Biochemist: The target is a DUF3768 domain-containing protein from Hyphomicrobiales, with this sequence: MRTLNDQLRQTGAGGRMVLTAGVAALPANEIGAILLAIADFDAFDGNNDPYDTHDCALLYVGDRQLLWKIDYYDRALMHLSPDASDPAVTIRVMTVMLPEEY

The starting binder is a nanobody, numbered sequentially along its chain: EVQLVESGGGLVQPGGSLTLSCAASGFSISDAFMAWYRQAPGKKRELVAGIDEDGGPIYMDSVKGRFTISRDNAKNSVYLQMNSLRAEDTAVYYCAAVDFEDDIKKYWGQGTLVTVSS

How does it sit on the target?

Structural biologist: All the structures and outcomes here are predicted by a model, and none is measured. The nanobody lies along a target helix running from about A28 to D40. Its CDR2 meets target N29, F33 from CDR1 covers the middle, and framework K44 and R45 form salt bridges with target D42 and D40. CDR3 rests on target L35 and L36 and reaches the neighbouring M17, T11 and G12. Each candidate is compared with its parent, the best design so far.

Biochemist: What does F33L do in CDR1?

Structural biologist: The modelled interaction gets much weaker. The parent's phenylalanine lies across target N29, G32, A33 and L36, where the small glycine and alanine leave room for a flat ring. Branched leucine probably covers that patch poorly, though the model cannot place this candidate reliably.

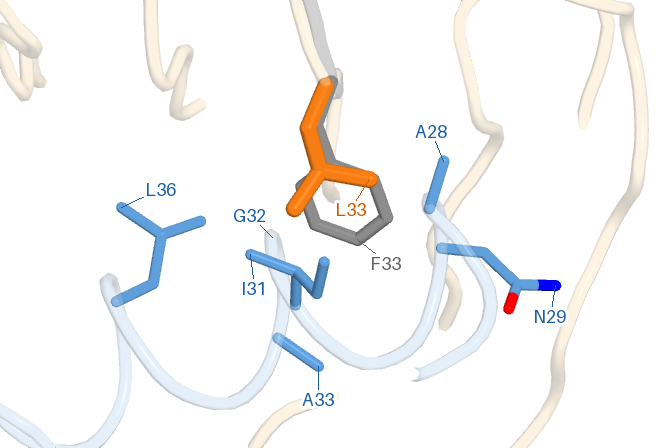
F33L overlaid on the parent's pose near target G32, A33 and L36, with the old side chain gray, the new one orange and target residues blue. In every panel, a dashed line is a polar contact in that particular model; the text goes by what most predictions agree on, which may be fewer bonds.

Biochemist: And A35M, two residues along?

Structural biologist: It scores far below the parent. Binder A35 only grazes target L36, and with methionine no dependable arrangement emerges. Light contact need not mean spare room, and the longer chain may crowd the interface.

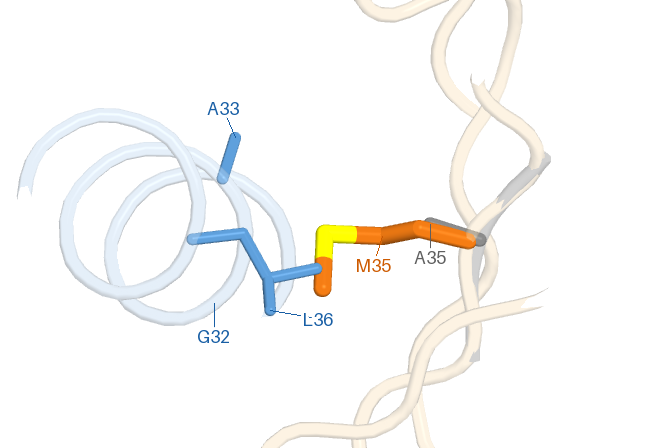
A35M superimposed on the parent's pose, beside target G32, A33 and L36.

Biochemist: How about E53D in CDR2?

Structural biologist: It scores about level with the parent, which stays. Glutamate just brushes target A28, while the shorter aspartate keeps the charge and has no lasting contact. That touch seems to contribute little.

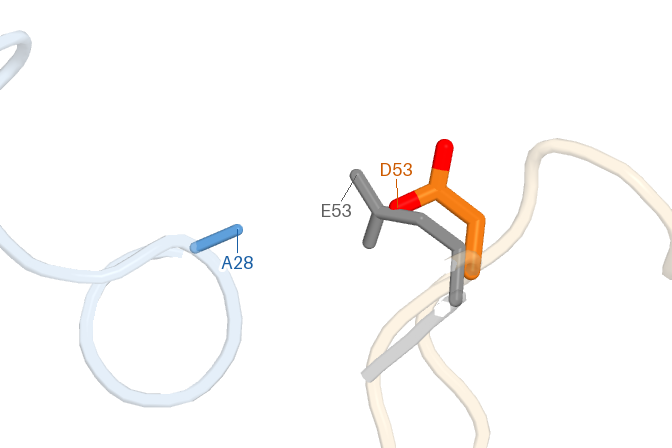
E53D shown with target A28.

Biochemist: What happens with I58N?

Structural biologist: It underperforms in silico. Isoleucine rests against target N29, whereas the asparagine candidate's placement is uncertain. Even a polar target residue can benefit from a nonpolar surface to lean on, which may be what is lost.

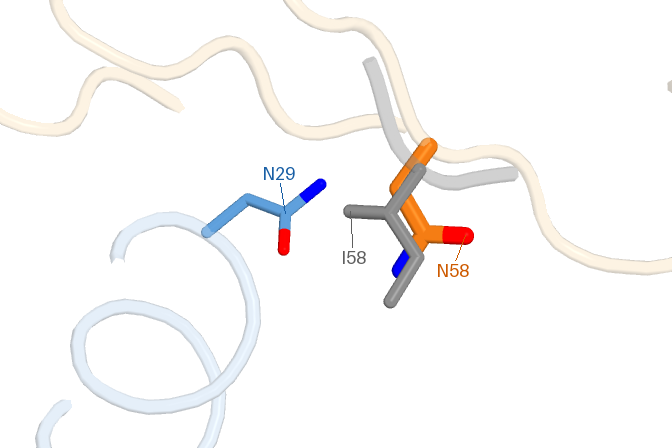
I58N shown with target N29.

Biochemist: What about another aromatic at 33, with F33Y?

Structural biologist: By the model, it is less likely to bind, though the drop is smaller than with leucine. The parent's packing over target N29, G32, A33 and L36 gives way to an uncertain pose. Keeping the ring plausibly helps, but the added hydroxyl may be hard to accommodate.

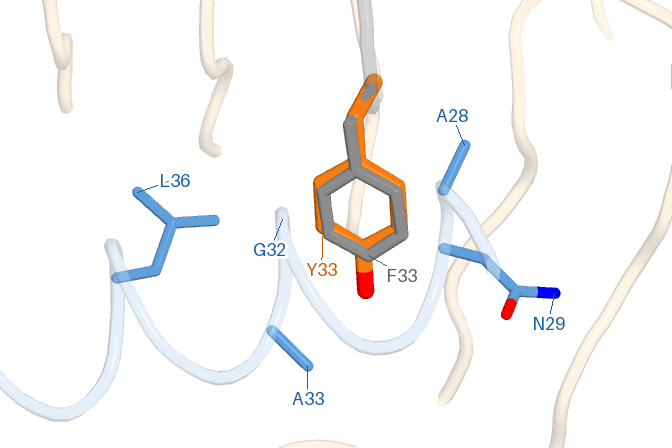
F33Y beside target N29, G32, A33 and L36.

Biochemist: How does A96Y fare, at the base of CDR3?

Structural biologist: It falls far below the parent in silico. Alanine's methyl group sits directly against target L36. The tyrosine candidate has no trustworthy pose, and I suspect that so large a ring holds the helix away.

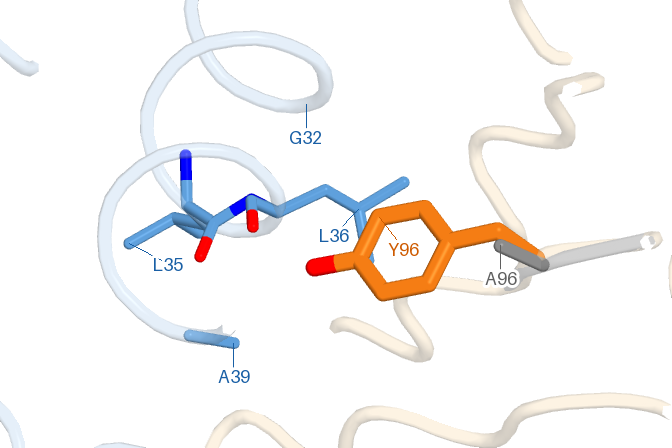
A96Y laid onto the parent's pose, near target L35, L36 and A39.

Biochemist: And F100Y, further into that loop?

Structural biologist: The modelled interaction weakens sharply. Binder F100 lies against target I31 and L35, both hydrophobic, and with tyrosine the model no longer settles on a complex. Burying a hydroxyl without a hydrogen-bond partner is a likely cost.

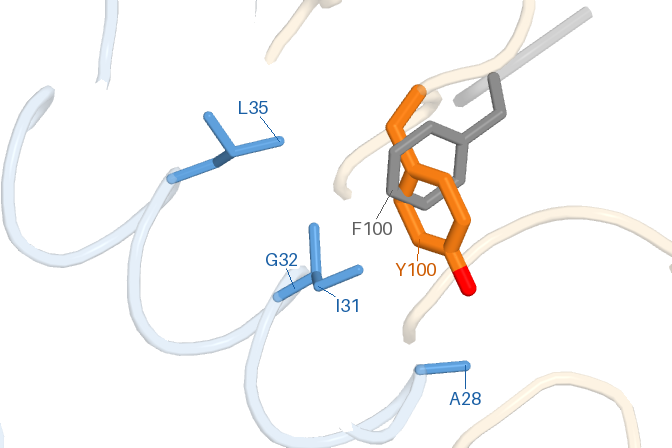
F100Y overlaid on the parent's pose, beside target I31 and L35.

Biochemist: What does K105R do in CDR3?

Structural biologist: It outperforms the parent in silico and takes its place. Lysine hydrogen-bonds to the backbone of target G12. Arginine keeps that bond and also lies against target G12 and A13, while binder K106 gains packing with target T11. The flat guanidinium group may suit a loop with so much exposed backbone.

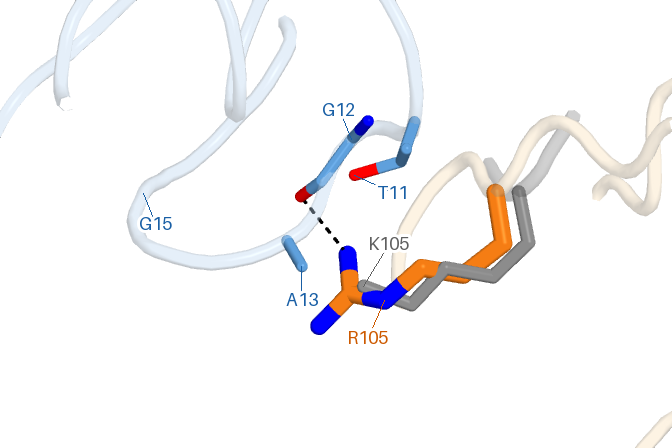
K105R beside target T11, G12, A13 and G15.

Biochemist: What about E53F together with V98L?

Structural biologist: The pair scores far below the new parent. Binder E53 had skimmed target A28 and V98 had nestled against target L35 and L36, but this candidate cannot be placed with confidence. Leucine may overfill a snug site, although either substitution could be responsible.

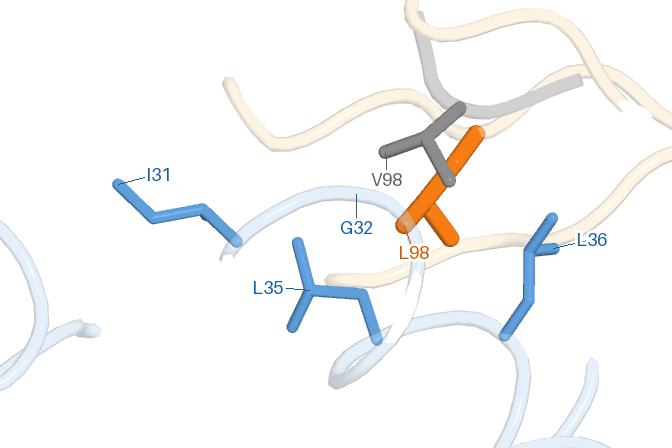
V98L superimposed on the parent's pose, near target G32, L35 and L36.

Biochemist: And F33I with I104R?

Structural biologist: This candidate is much less likely to bind, by the model, and its pose is unresolved. It removes the ring over target G32 and A33, and puts a charge where binder I104 met target M17 and L35. Both changes could spoil nonpolar packing, and their effects cannot be separated.

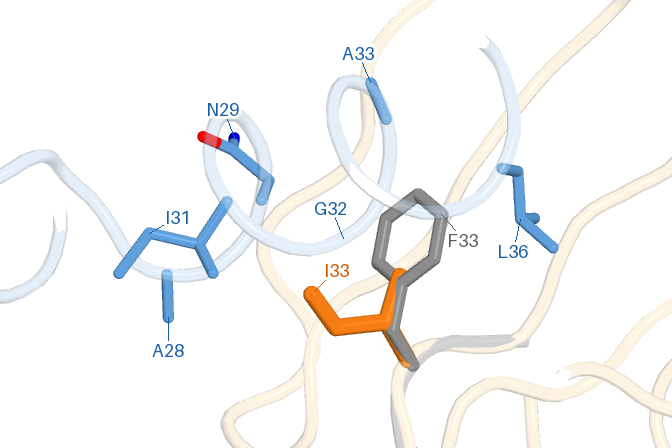
F33I laid onto the parent's pose, by target N29, G32, A33 and L36.

Biochemist: How does D31N in CDR1 do alongside E53A?

Structural biologist: The modelled interaction gets stronger, so both join K105R in the parent. Binder residue 31 has no stable target contact before or after, and alanine at 53 gives up a faint touch on target A28. The contacts do not explain the gain. Removing negative charge might matter, but neither substitution can take the credit alone.

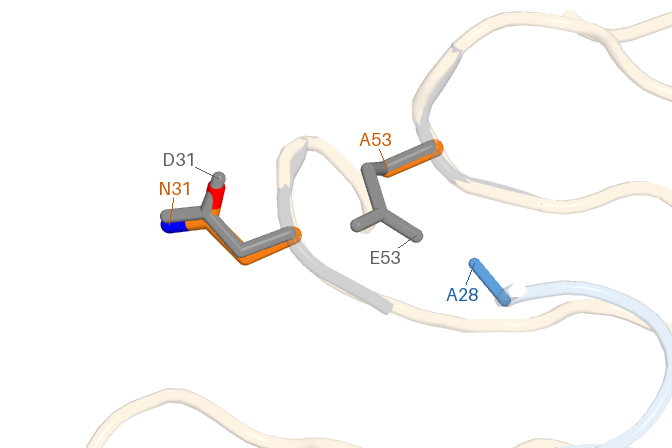
E53A and D31N shown with target A28.

Biochemist: What happens with A35Y?

Structural biologist: It underperforms by a wide margin in silico. Alanine's glancing contact with target L36 gives way to an unreliable pose, as with methionine. Two different large side chains giving this result suggests a lack of space.

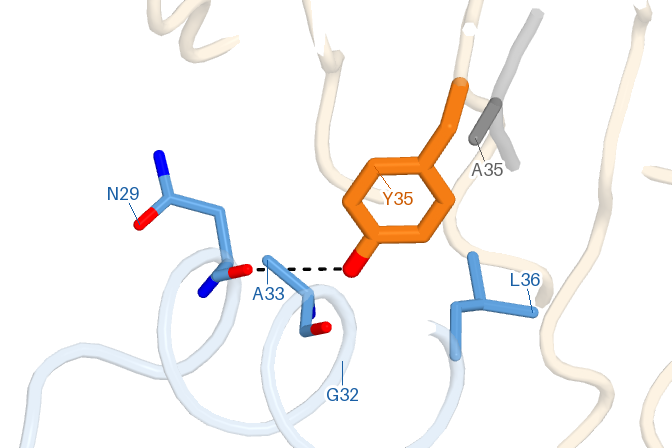
A35Y near target G32, A33 and L36.

Biochemist: And F33V?

Structural biologist: That scores far below the parent, with no convincing placement. Valine is hydrophobic but short and branched, so it probably cannot span the target helix from N29 to L36 as phenylalanine does.

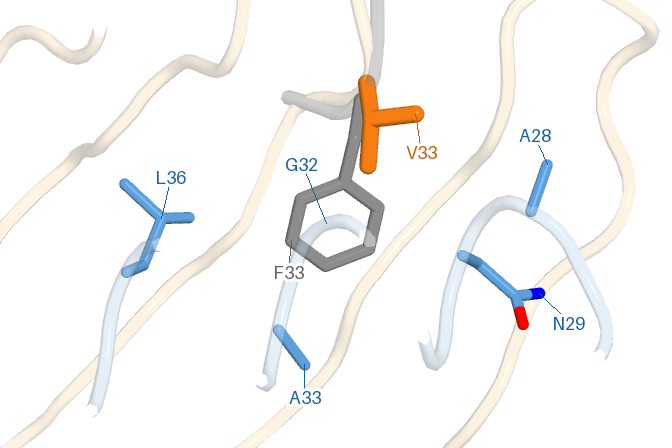
F33V beside target N29, G32, A33 and L36.

Biochemist: What does D52E do in CDR2?

Structural biologist: Binding becomes far less likely, by the model. Aspartate fits against target A28 and N29 and hydrogen-bonds to the N29 backbone, while glutamate leaves the pose in doubt. The charge is unchanged, so the extra methylene presumably upsets the geometry.

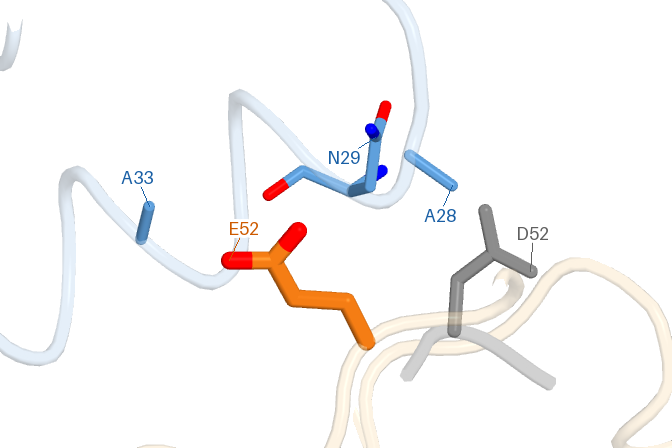
D52E near target A28, N29 and A33.

Biochemist: How about K106L in CDR3?

Structural biologist: It scores above the parent and is carried forward. Lysine hydrogen-bonded to the backbones of target R9 and L35. Leucine gives up those bonds and the packing with target Q10 and A39, but keeps the main-chain bond to T11 and still lies against T11, M17 and L35. Both it and binder W108 gain contact with target L36. A nonpolar side chain probably costs less to bury here than a charged one.

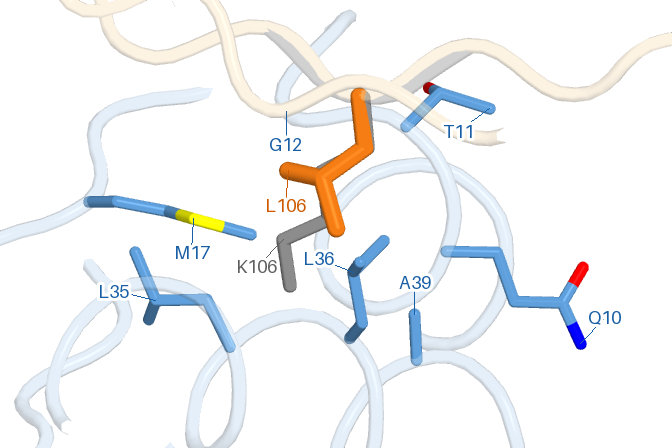
K106L among target T11, M17, L35 and L36.

Biochemist: What about G56V combined with L106Q?

Structural biologist: The modelled interaction gets weaker. Binder G56 made a backbone hydrogen bond to target N29, which valine hardly reaches. Glutamine at 106 keeps the main-chain bond to target T11 but trades M17 and L36 for Q10. Either loss could outweigh the new contact between binder I104 and target L19.

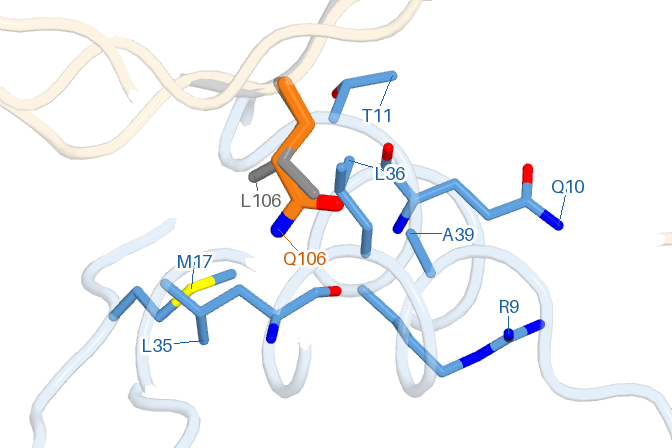
L106Q among target Q10, T11, M17, L35 and L36.

Biochemist: How does F33M fare?

Structural biologist: It underperforms the parent in silico. Methionine still covers target N29, G32 and A33 but misses L36. Binder D52 and P57 also lose their hydrogen bonds to target N29, and V98 loses contact with target L35. This suggests that the rigid ring helps seat the surrounding loops.

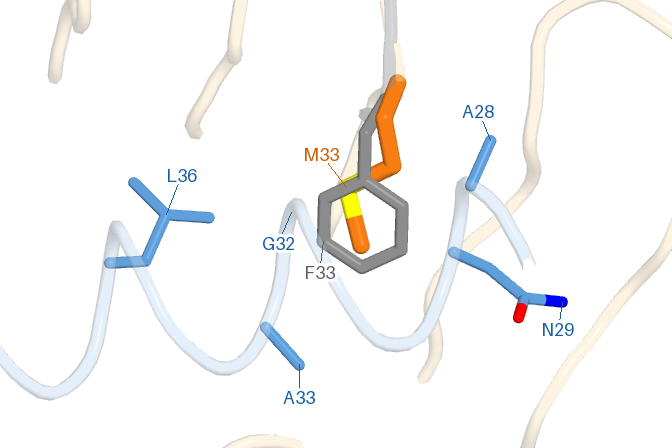
F33M beside target N29, G32, A33 and L36.

Biochemist: And R105A with L106K?

Structural biologist: Together they score far below the parent. Alanine loses arginine's hydrogen bond and packing at target G12, and only skims T11. Lysine at 106 exchanges target M17 and L36 for Q10 and A39, while binder W108 shifts from target L36 to D40. Undoing the leucine probably accounts for part of the drop, and releasing the target loop may add to it.

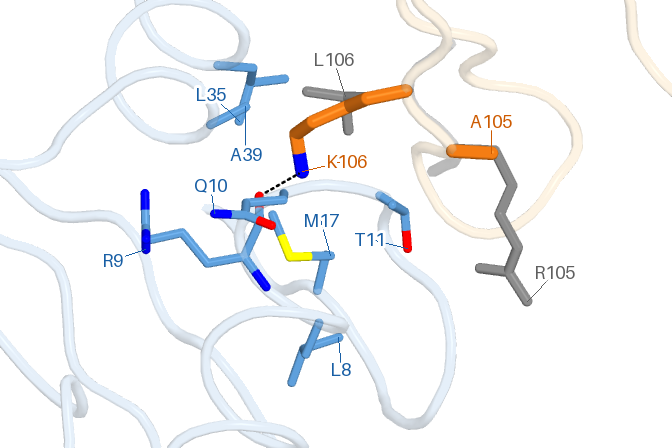
L106K and R105A near target Q10, T11, M17 and L35.

Biochemist: What does R105K do by itself?

Structural biologist: The modelled interaction is essentially unchanged, and the parent keeps arginine. Here both residues hydrogen-bond to target G12 and rest against it, and with lysine binder I104 also reaches target L19. Arginine's earlier advantage may depend on the surrounding sequence.

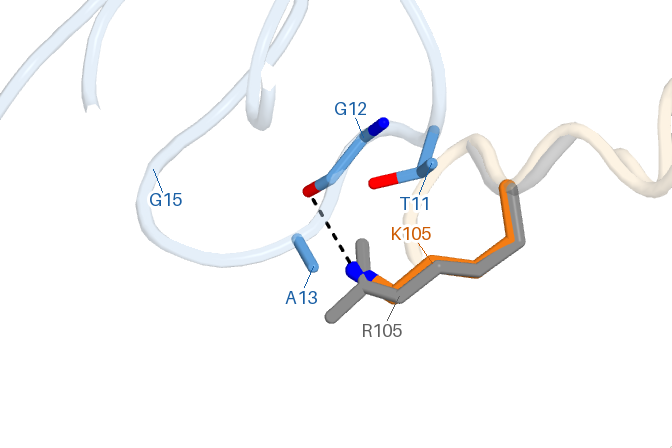
R105K beside target T11, G12, A13 and G15.

Biochemist: Which candidate ranks highest overall?

Structural biologist: The one carrying D31N, E53A, K105R and K106L. It far outperforms the starting design in silico, and its interface is predicted with confidence. Its sequence is: EVQLVESGGGLVQPGGSLTLSCAASGFSISNAFMAWYRQAPGKKRELVAGIDADGGPIYMDSVKGRFTISRDNAKNSVYLQMNSLRAEDTAVYYCAAVDFEDDIRLYWGQGTLVTVSS

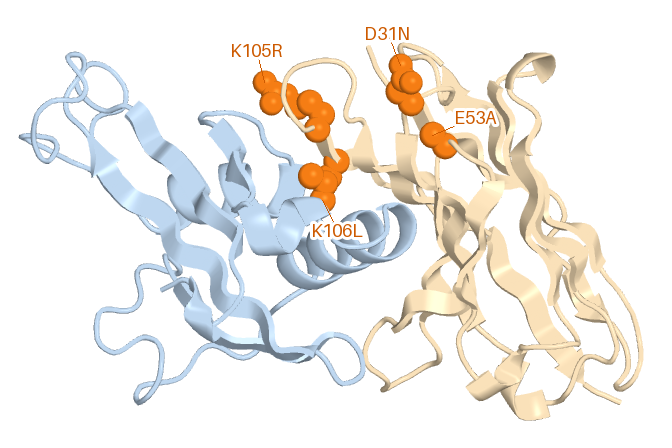
The whole final complex, with the target pale blue, the binder pale orange and the side chains that differ from the start as orange spheres.

Biochemist: So what does this target want from a binder?

Structural biologist: The predictions favor a close, largely nonpolar fit along its helix. That means phenylalanine at binder position 33, over target G32 and A33, and at 100, against target I31 and L35. Around target L36 they favor alanine at binder positions 35 and 96, with V98 alongside. Target M17 and L35 are covered by leucine at 106 and by I104, although positions 98 and 104 are only varied in pairs.

Polar contacts frame that core. At target N29, the favored design has the short D52, backbone bonds from G56 and P57, and packing from I58. Arginine or lysine at 105 holds the target G12 backbone. The salt bridges from binder K44 and R45 persist, but no candidate tests them.

The predictions argue against bulk at binder positions 35 and 96, a hydroxyl on either interface phenylalanine, an aliphatic residue at 33, a longer acid at 52 and asparagine at 58. Where the modelled fit is close, even a conservative substitution can be costly.